Nanobody variants against a Bacillaceae sporulation protein

A glutamine on one strand of the target, a sporulation protein from Bacillaceae, stood out in the starting model: side chains from the nanobody's CDR1, CDR2 and framework all converged on it to form hydrogen bonds.

Target sequence, possibly one domain of the protein: MLLRKTMSLLGIGSAKIDLILEKRTYAPGEKVSGYFLLKGGTVDQTIKHIHCDLVMVDDEKEQETVVDTTTILSSRKIQSNEEDQLSFSFTIPEDSERSRKNLYYYFKSKLVFHEGMESKDHDIIYLKSNL

Starting nanobody (VHH) sequence: EVQLLESGGGEVQPGGSLRLSCAASGFTFSNSIMSWYRQAPGKQREWVSTILVLGITNYAESVKGRFTISRDNAKNTLYLQMSSLRAEDTAVYYCAKLDSQGSSSFMITAKDYWGQGTLVTVKP

Residues are numbered sequentially along each chain, without an antibody numbering scheme. The glutamine was target Q85, and its partners were binder S35, Y37 and T50. Nearby, CDR2 lay against target E22 and Y35, while CDR3 ran along target T71 and L73. All structures and binding changes were computed, and none was measured in the laboratory. Each round made one mutation in the parent sequence, meaning the best design up to that point.

1. V53S replaced a CDR2 valine whose backbone hydrogen-bonded to target E22. The predicted effect on binding, judged against the parent sequence, was an improvement, and the mutation was carried forward. S53 hydrogen-bonded to E22 through its side chain, and a small hydroxyl probably suited the neighbouring carboxylate better than valine's methyl groups had.

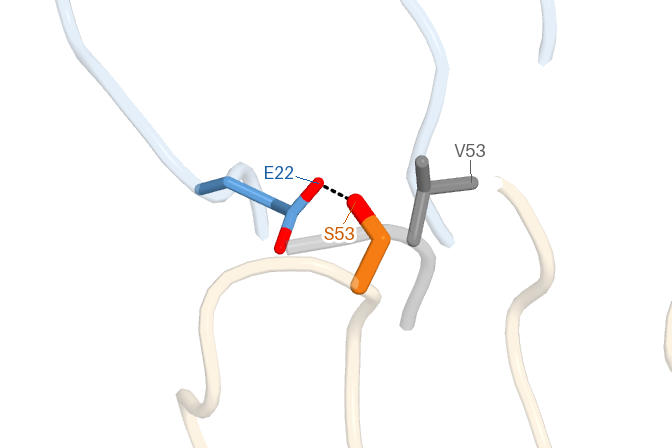
V53S beside target E22, with the old side chain in gray, the new one in orange and the target in blue. The close-ups each come from a single predicted structure, whose polar contacts are dashed; the description keeps to bonds found in a majority of the models.

2. L52K put a lysine in place of the CDR2 leucine that rested against target E22 and Y35. Its computed effect on binding was strongly unfavorable, so the parent sequence stood. The variant could not be placed reliably on the target. Any attraction between lysine and E22 apparently failed to make up for losing leucine's particular fit.

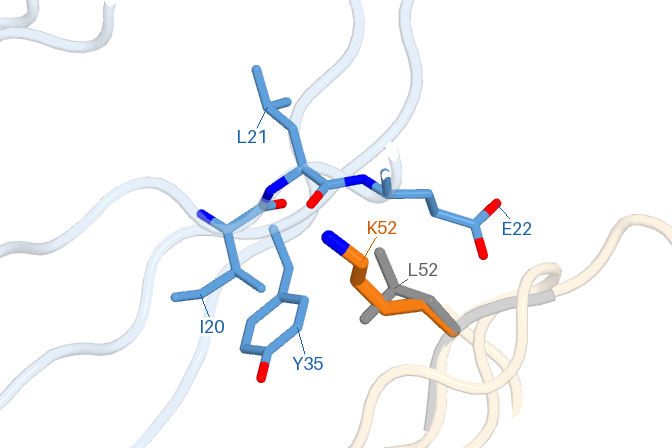
L52K laid onto the earlier design's pose, with target I20, L21, E22 and Y35.

3. I33V shortened a CDR1 isoleucine that sat against target G34. The variant was dropped, as it was predicted to bind far worse. It gave no dependable model of the complex. Glycine has no side chain to offer a partner, so isoleucine's extra carbon may have been needed to reach the strand.

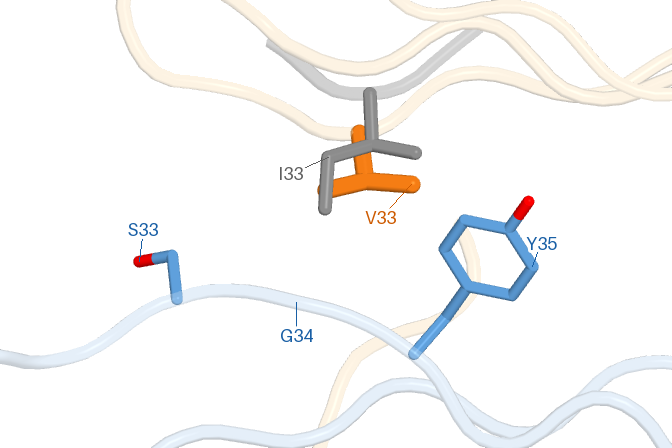
I33V with target S33, G34 and Y35.

4. L52N exchanged the CDR2 leucine lying on target E22 and Y35 for asparagine. Under this mutation, the modelled interface became much weaker, and leucine was retained. The binding geometry was left uncertain. Asparagine branches at the same point as leucine but is smaller and polar, and it probably could not reproduce the close nonpolar fit against Y35.

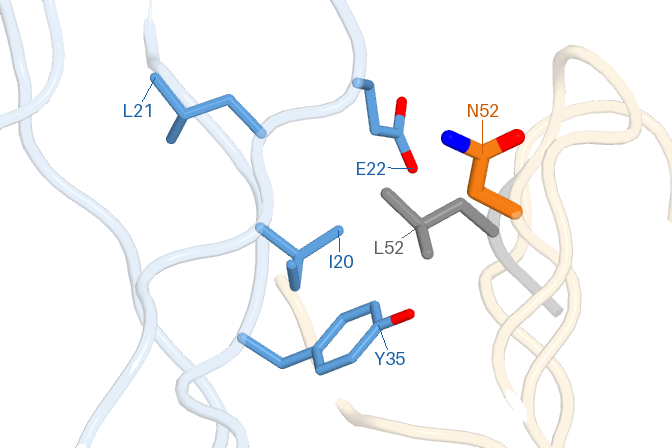
L52N with target I20, L21, E22 and Y35.

5. T109Y placed a tyrosine in CDR3, where threonine had only grazed target L73. The effect on predicted binding was a large reduction, and the mutation was discarded. No trustworthy arrangement of the complex emerged. The slight original contact did not explain so large a loss, although a bulky ring may have disturbed the loop's shape.

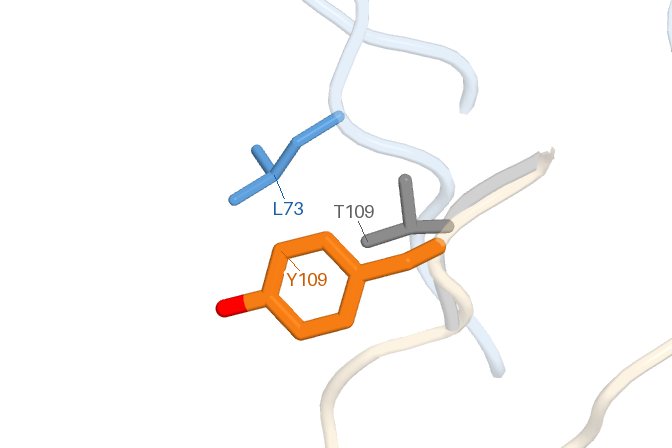
T109Y beside target L73.

6. T57A trimmed a CDR2 threonine that had no consistent contact with the target. The computed effect on binding was favorable, and A57 joined S53 in the parent sequence. Alanine also stayed clear of the target, but binder L98 in CDR3 gained packing against target S87. Any benefit was presumably indirect, and the contacts did not reveal how it arose.

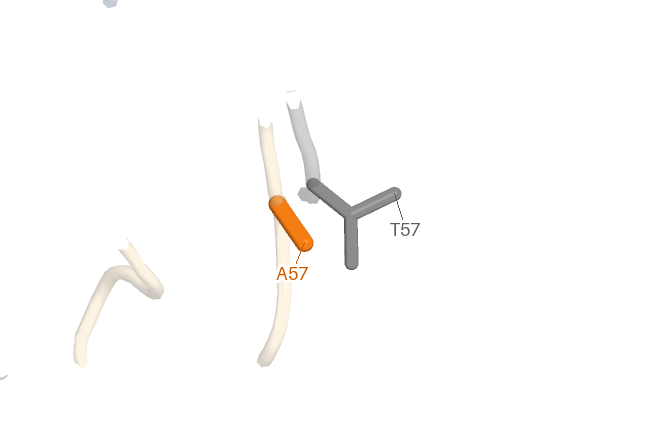
T57A, with no target residue close enough to be drawn.

7. D112W substituted tryptophan for the CDR3 aspartate that formed a salt bridge with target R76. This variant was expected to bind far worse and was set aside. Its position on the target could not be established. Losing the charge pair was a plausible cause, though the bulk of the indole ring could also have contributed.

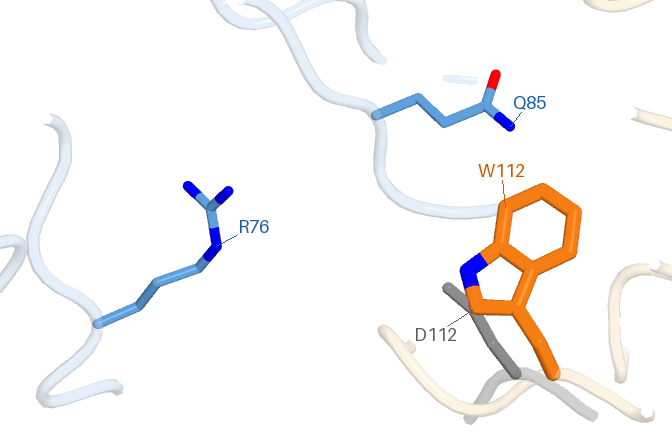
D112W with target R76 and Q85.

8. M107L changed a CDR3 methionine that leaned on target L73. The predicted interface became neither clearly stronger nor weaker, so methionine stayed. L107 touched target T71 as well as L73, and binder I108 picked up packing with target S89. Either hydrophobic side chain seemed adequate, and the added contacts brought no evident advantage.

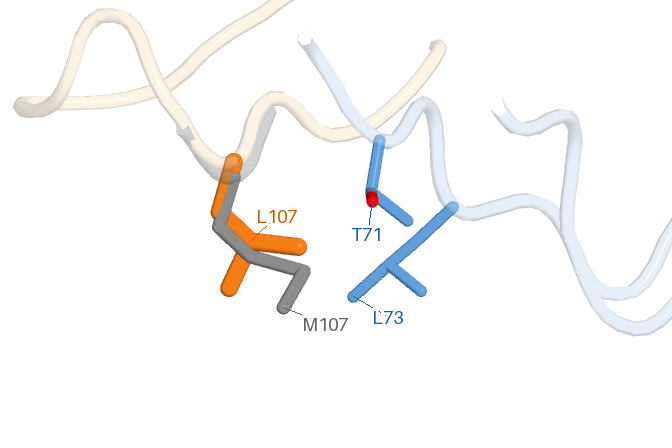
M107L with target T71 and L73.

9. F106Y added a hydroxyl to the CDR3 phenylalanine whose backbone paired with that of target T71. Judged against the parent sequence, the effect was a reduction in predicted binding, and phenylalanine was kept. Y106 lost the backbone hydrogen bond and merely brushed target T70 and T71, although binder E61 gained packing against target E83. Accommodating the hydroxyl may have pulled the loop away from the strand.

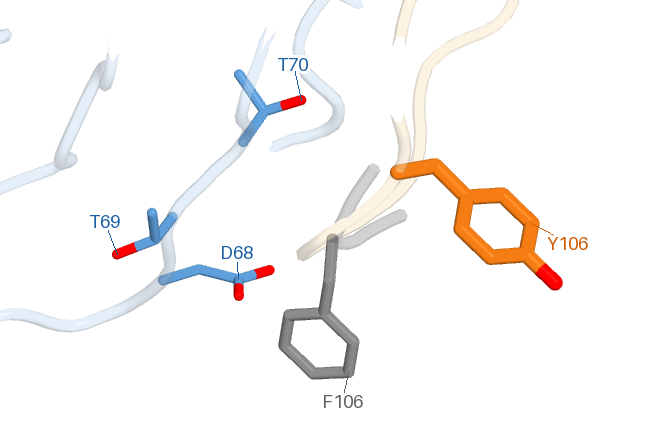
F106Y with target D68, T69 and T70.

10. L52I swapped the CDR2 leucine, then in contact with target E22, G34 and Y35, for its isomer. The modelled effect on binding was strongly unfavorable, leaving the parent sequence unchanged. No reliable binding mode was found. Isoleucine is just as large and similarly nonpolar but branches closer to the backbone. Together with the lysine and asparagine results, this suggested that the site required leucine's shape.

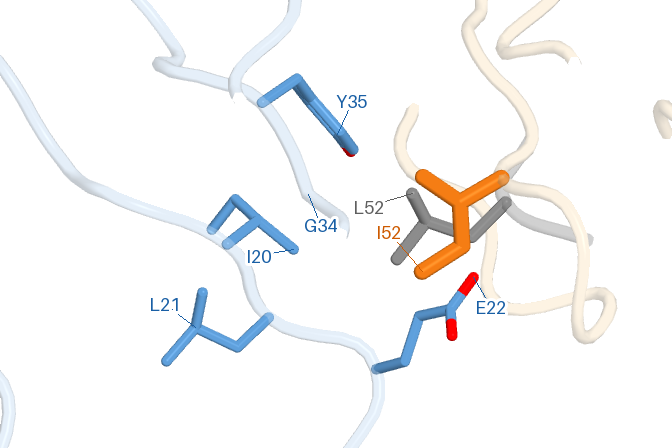
L52I with target I20, L21, E22, G34 and Y35.

11. A110G removed the methyl group from a CDR3 alanine that shared a backbone hydrogen bond with target L73. The variant was predicted to bind worse and was dropped. G110 made no lasting contact with the target. The backbone bond to target T71 passed from binder F106 to M107, F106 took over the packing against target L73, and M107 moved onto target I72. Binder Q44 also left target Q79. Glycine's flexibility probably let the loop slip along the strand.

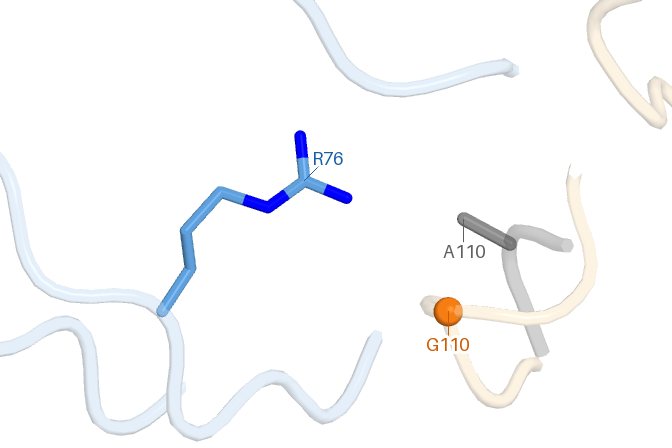
A110G near target R76, with the old binder laid onto the new pose.

12. Y59F took the hydroxyl off a CDR2 tyrosine that lightly touched target E83. Under this mutation, the computed strength of the interface stayed about the same, and tyrosine remained. F59 had no persistent target contact, which suggested that the touch on E83 had contributed little.

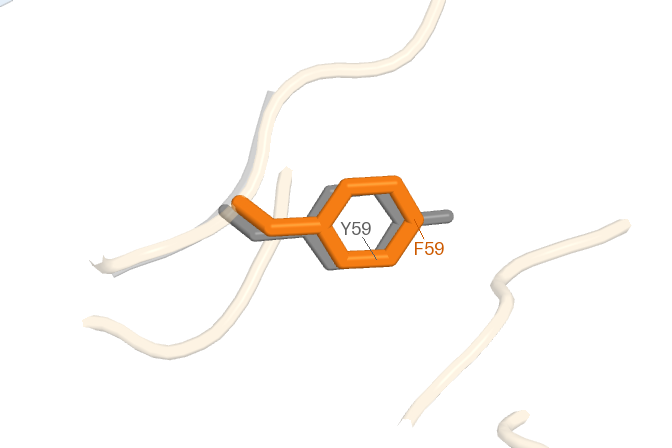
Y59F, with no target residue near enough to be drawn.

13. K111P introduced a proline at a CDR3 lysine that had no stable contact with the target. The effect on predicted binding was a large improvement, and P111 entered the parent sequence. The proline itself only skimmed target Q85, but the pose shifted. Binder F106 gained packing against target C52 and D53, and binder I33 against target E22. Binder Q44 lost its contacts with target Q79, and binder L54 its backbone bond to E22. CDR3 now paired its backbone with target S87, S89 and T91 instead of T71 and L73. Proline restricts backbone rotation, so it probably acted by favoring this different loop conformation.

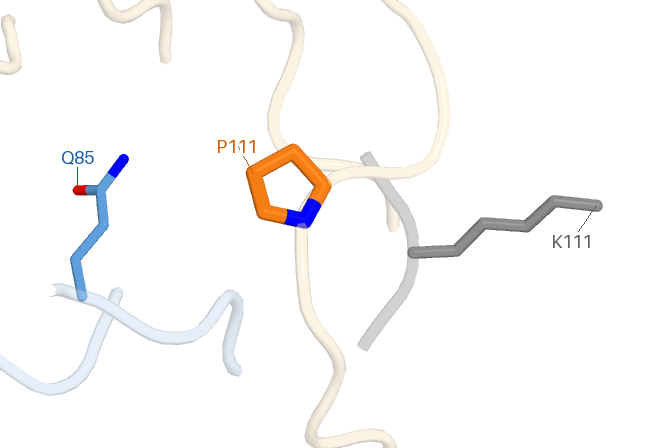
K111P near target Q85, with the old binder laid onto the new pose.

14. M107V put valine in place of the CDR3 methionine, whose backbone was by then bonded to that of target S89. The variant showed no real gain or loss in predicted binding and was not adopted. V107 kept the same hydrogen bond. As with leucine in the earlier pose, the identity of the nonpolar side chain appeared to matter little.

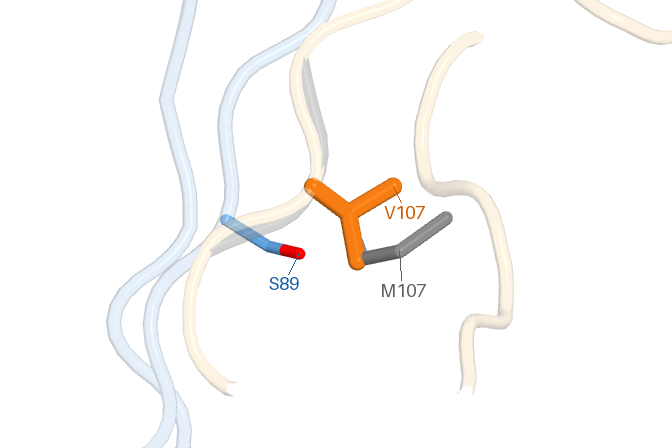
M107V beside target S89.

15. Q101E added a negative charge at a CDR3 glutamine that did not regularly touch the target. Its computed effect on binding was essentially null, and glutamine was retained. E101 likewise found no steady partner, probably because this part of the loop faced solvent.

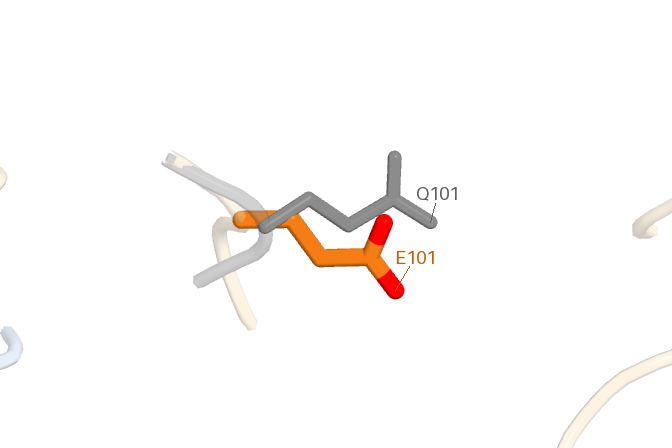
Q101E, with no target residue within drawing distance.

The best design overall carried V53S, T57A and K111P. It was predicted to bind far better than the starting nanobody, and its interface was modelled with confidence.

Final sequence: EVQLLESGGGEVQPGGSLRLSCAASGFTFSNSIMSWYRQAPGKQREWVSTILSLGIANYAESVKGRFTISRDNAKNTLYLQMSSLRAEDTAVYYCAKLDSQGSSSFMITAPDYWGQGTLVTVKP

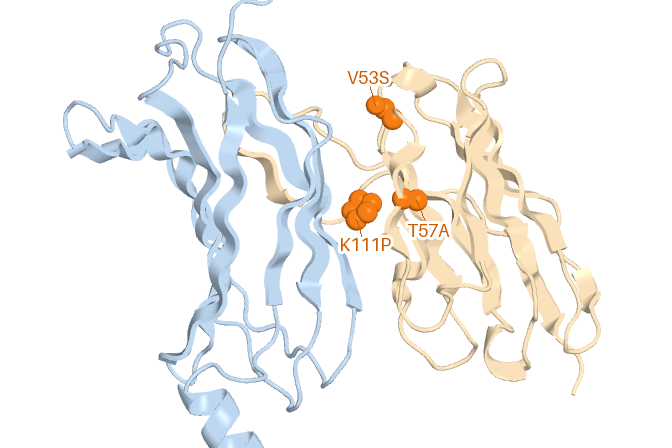
The whole final complex, with the target in pale blue, the binder in pale orange and the side chains that differ from the start as orange spheres.

The predictions favored a binder that surrounded target Q85 with hydrogen-bonding side chains, here S35, Y37 and T50, and packed W47 and L98 against it, although none of these positions was varied. Across target E22, G34 and Y35, they favored closely fitted aliphatic residues, isoleucine at binder 33 and leucine at 52, with a small hydrogen-bond donor at 53 facing E22. Alanine was preferred to threonine at binder 57, for no evident contact reason.

In CDR3, the predictions favored proline at 111 and a backbone paired with the target strand from S87 to T91. That pose set the phenyl ring of binder F106 among target C52, F88, F90 and F107, and the aliphatic side chain of binder I108 against target F36, I72, L86 and F88. Binder positions 59, 101 and 107 tolerated the conservative changes tried.

The changes to avoid, by these predictions, were replacing binder L52, even with its isomer, and shortening I33. Tyrosine at 106 or 109, glycine at 110 and tryptophan at 112 were also disfavored. Those CDR3 mutations were tested only before the pose shifted, however, and the final interface no longer included the bond from binder A110 to target L73 or the salt bridge from binder D112 to target R76.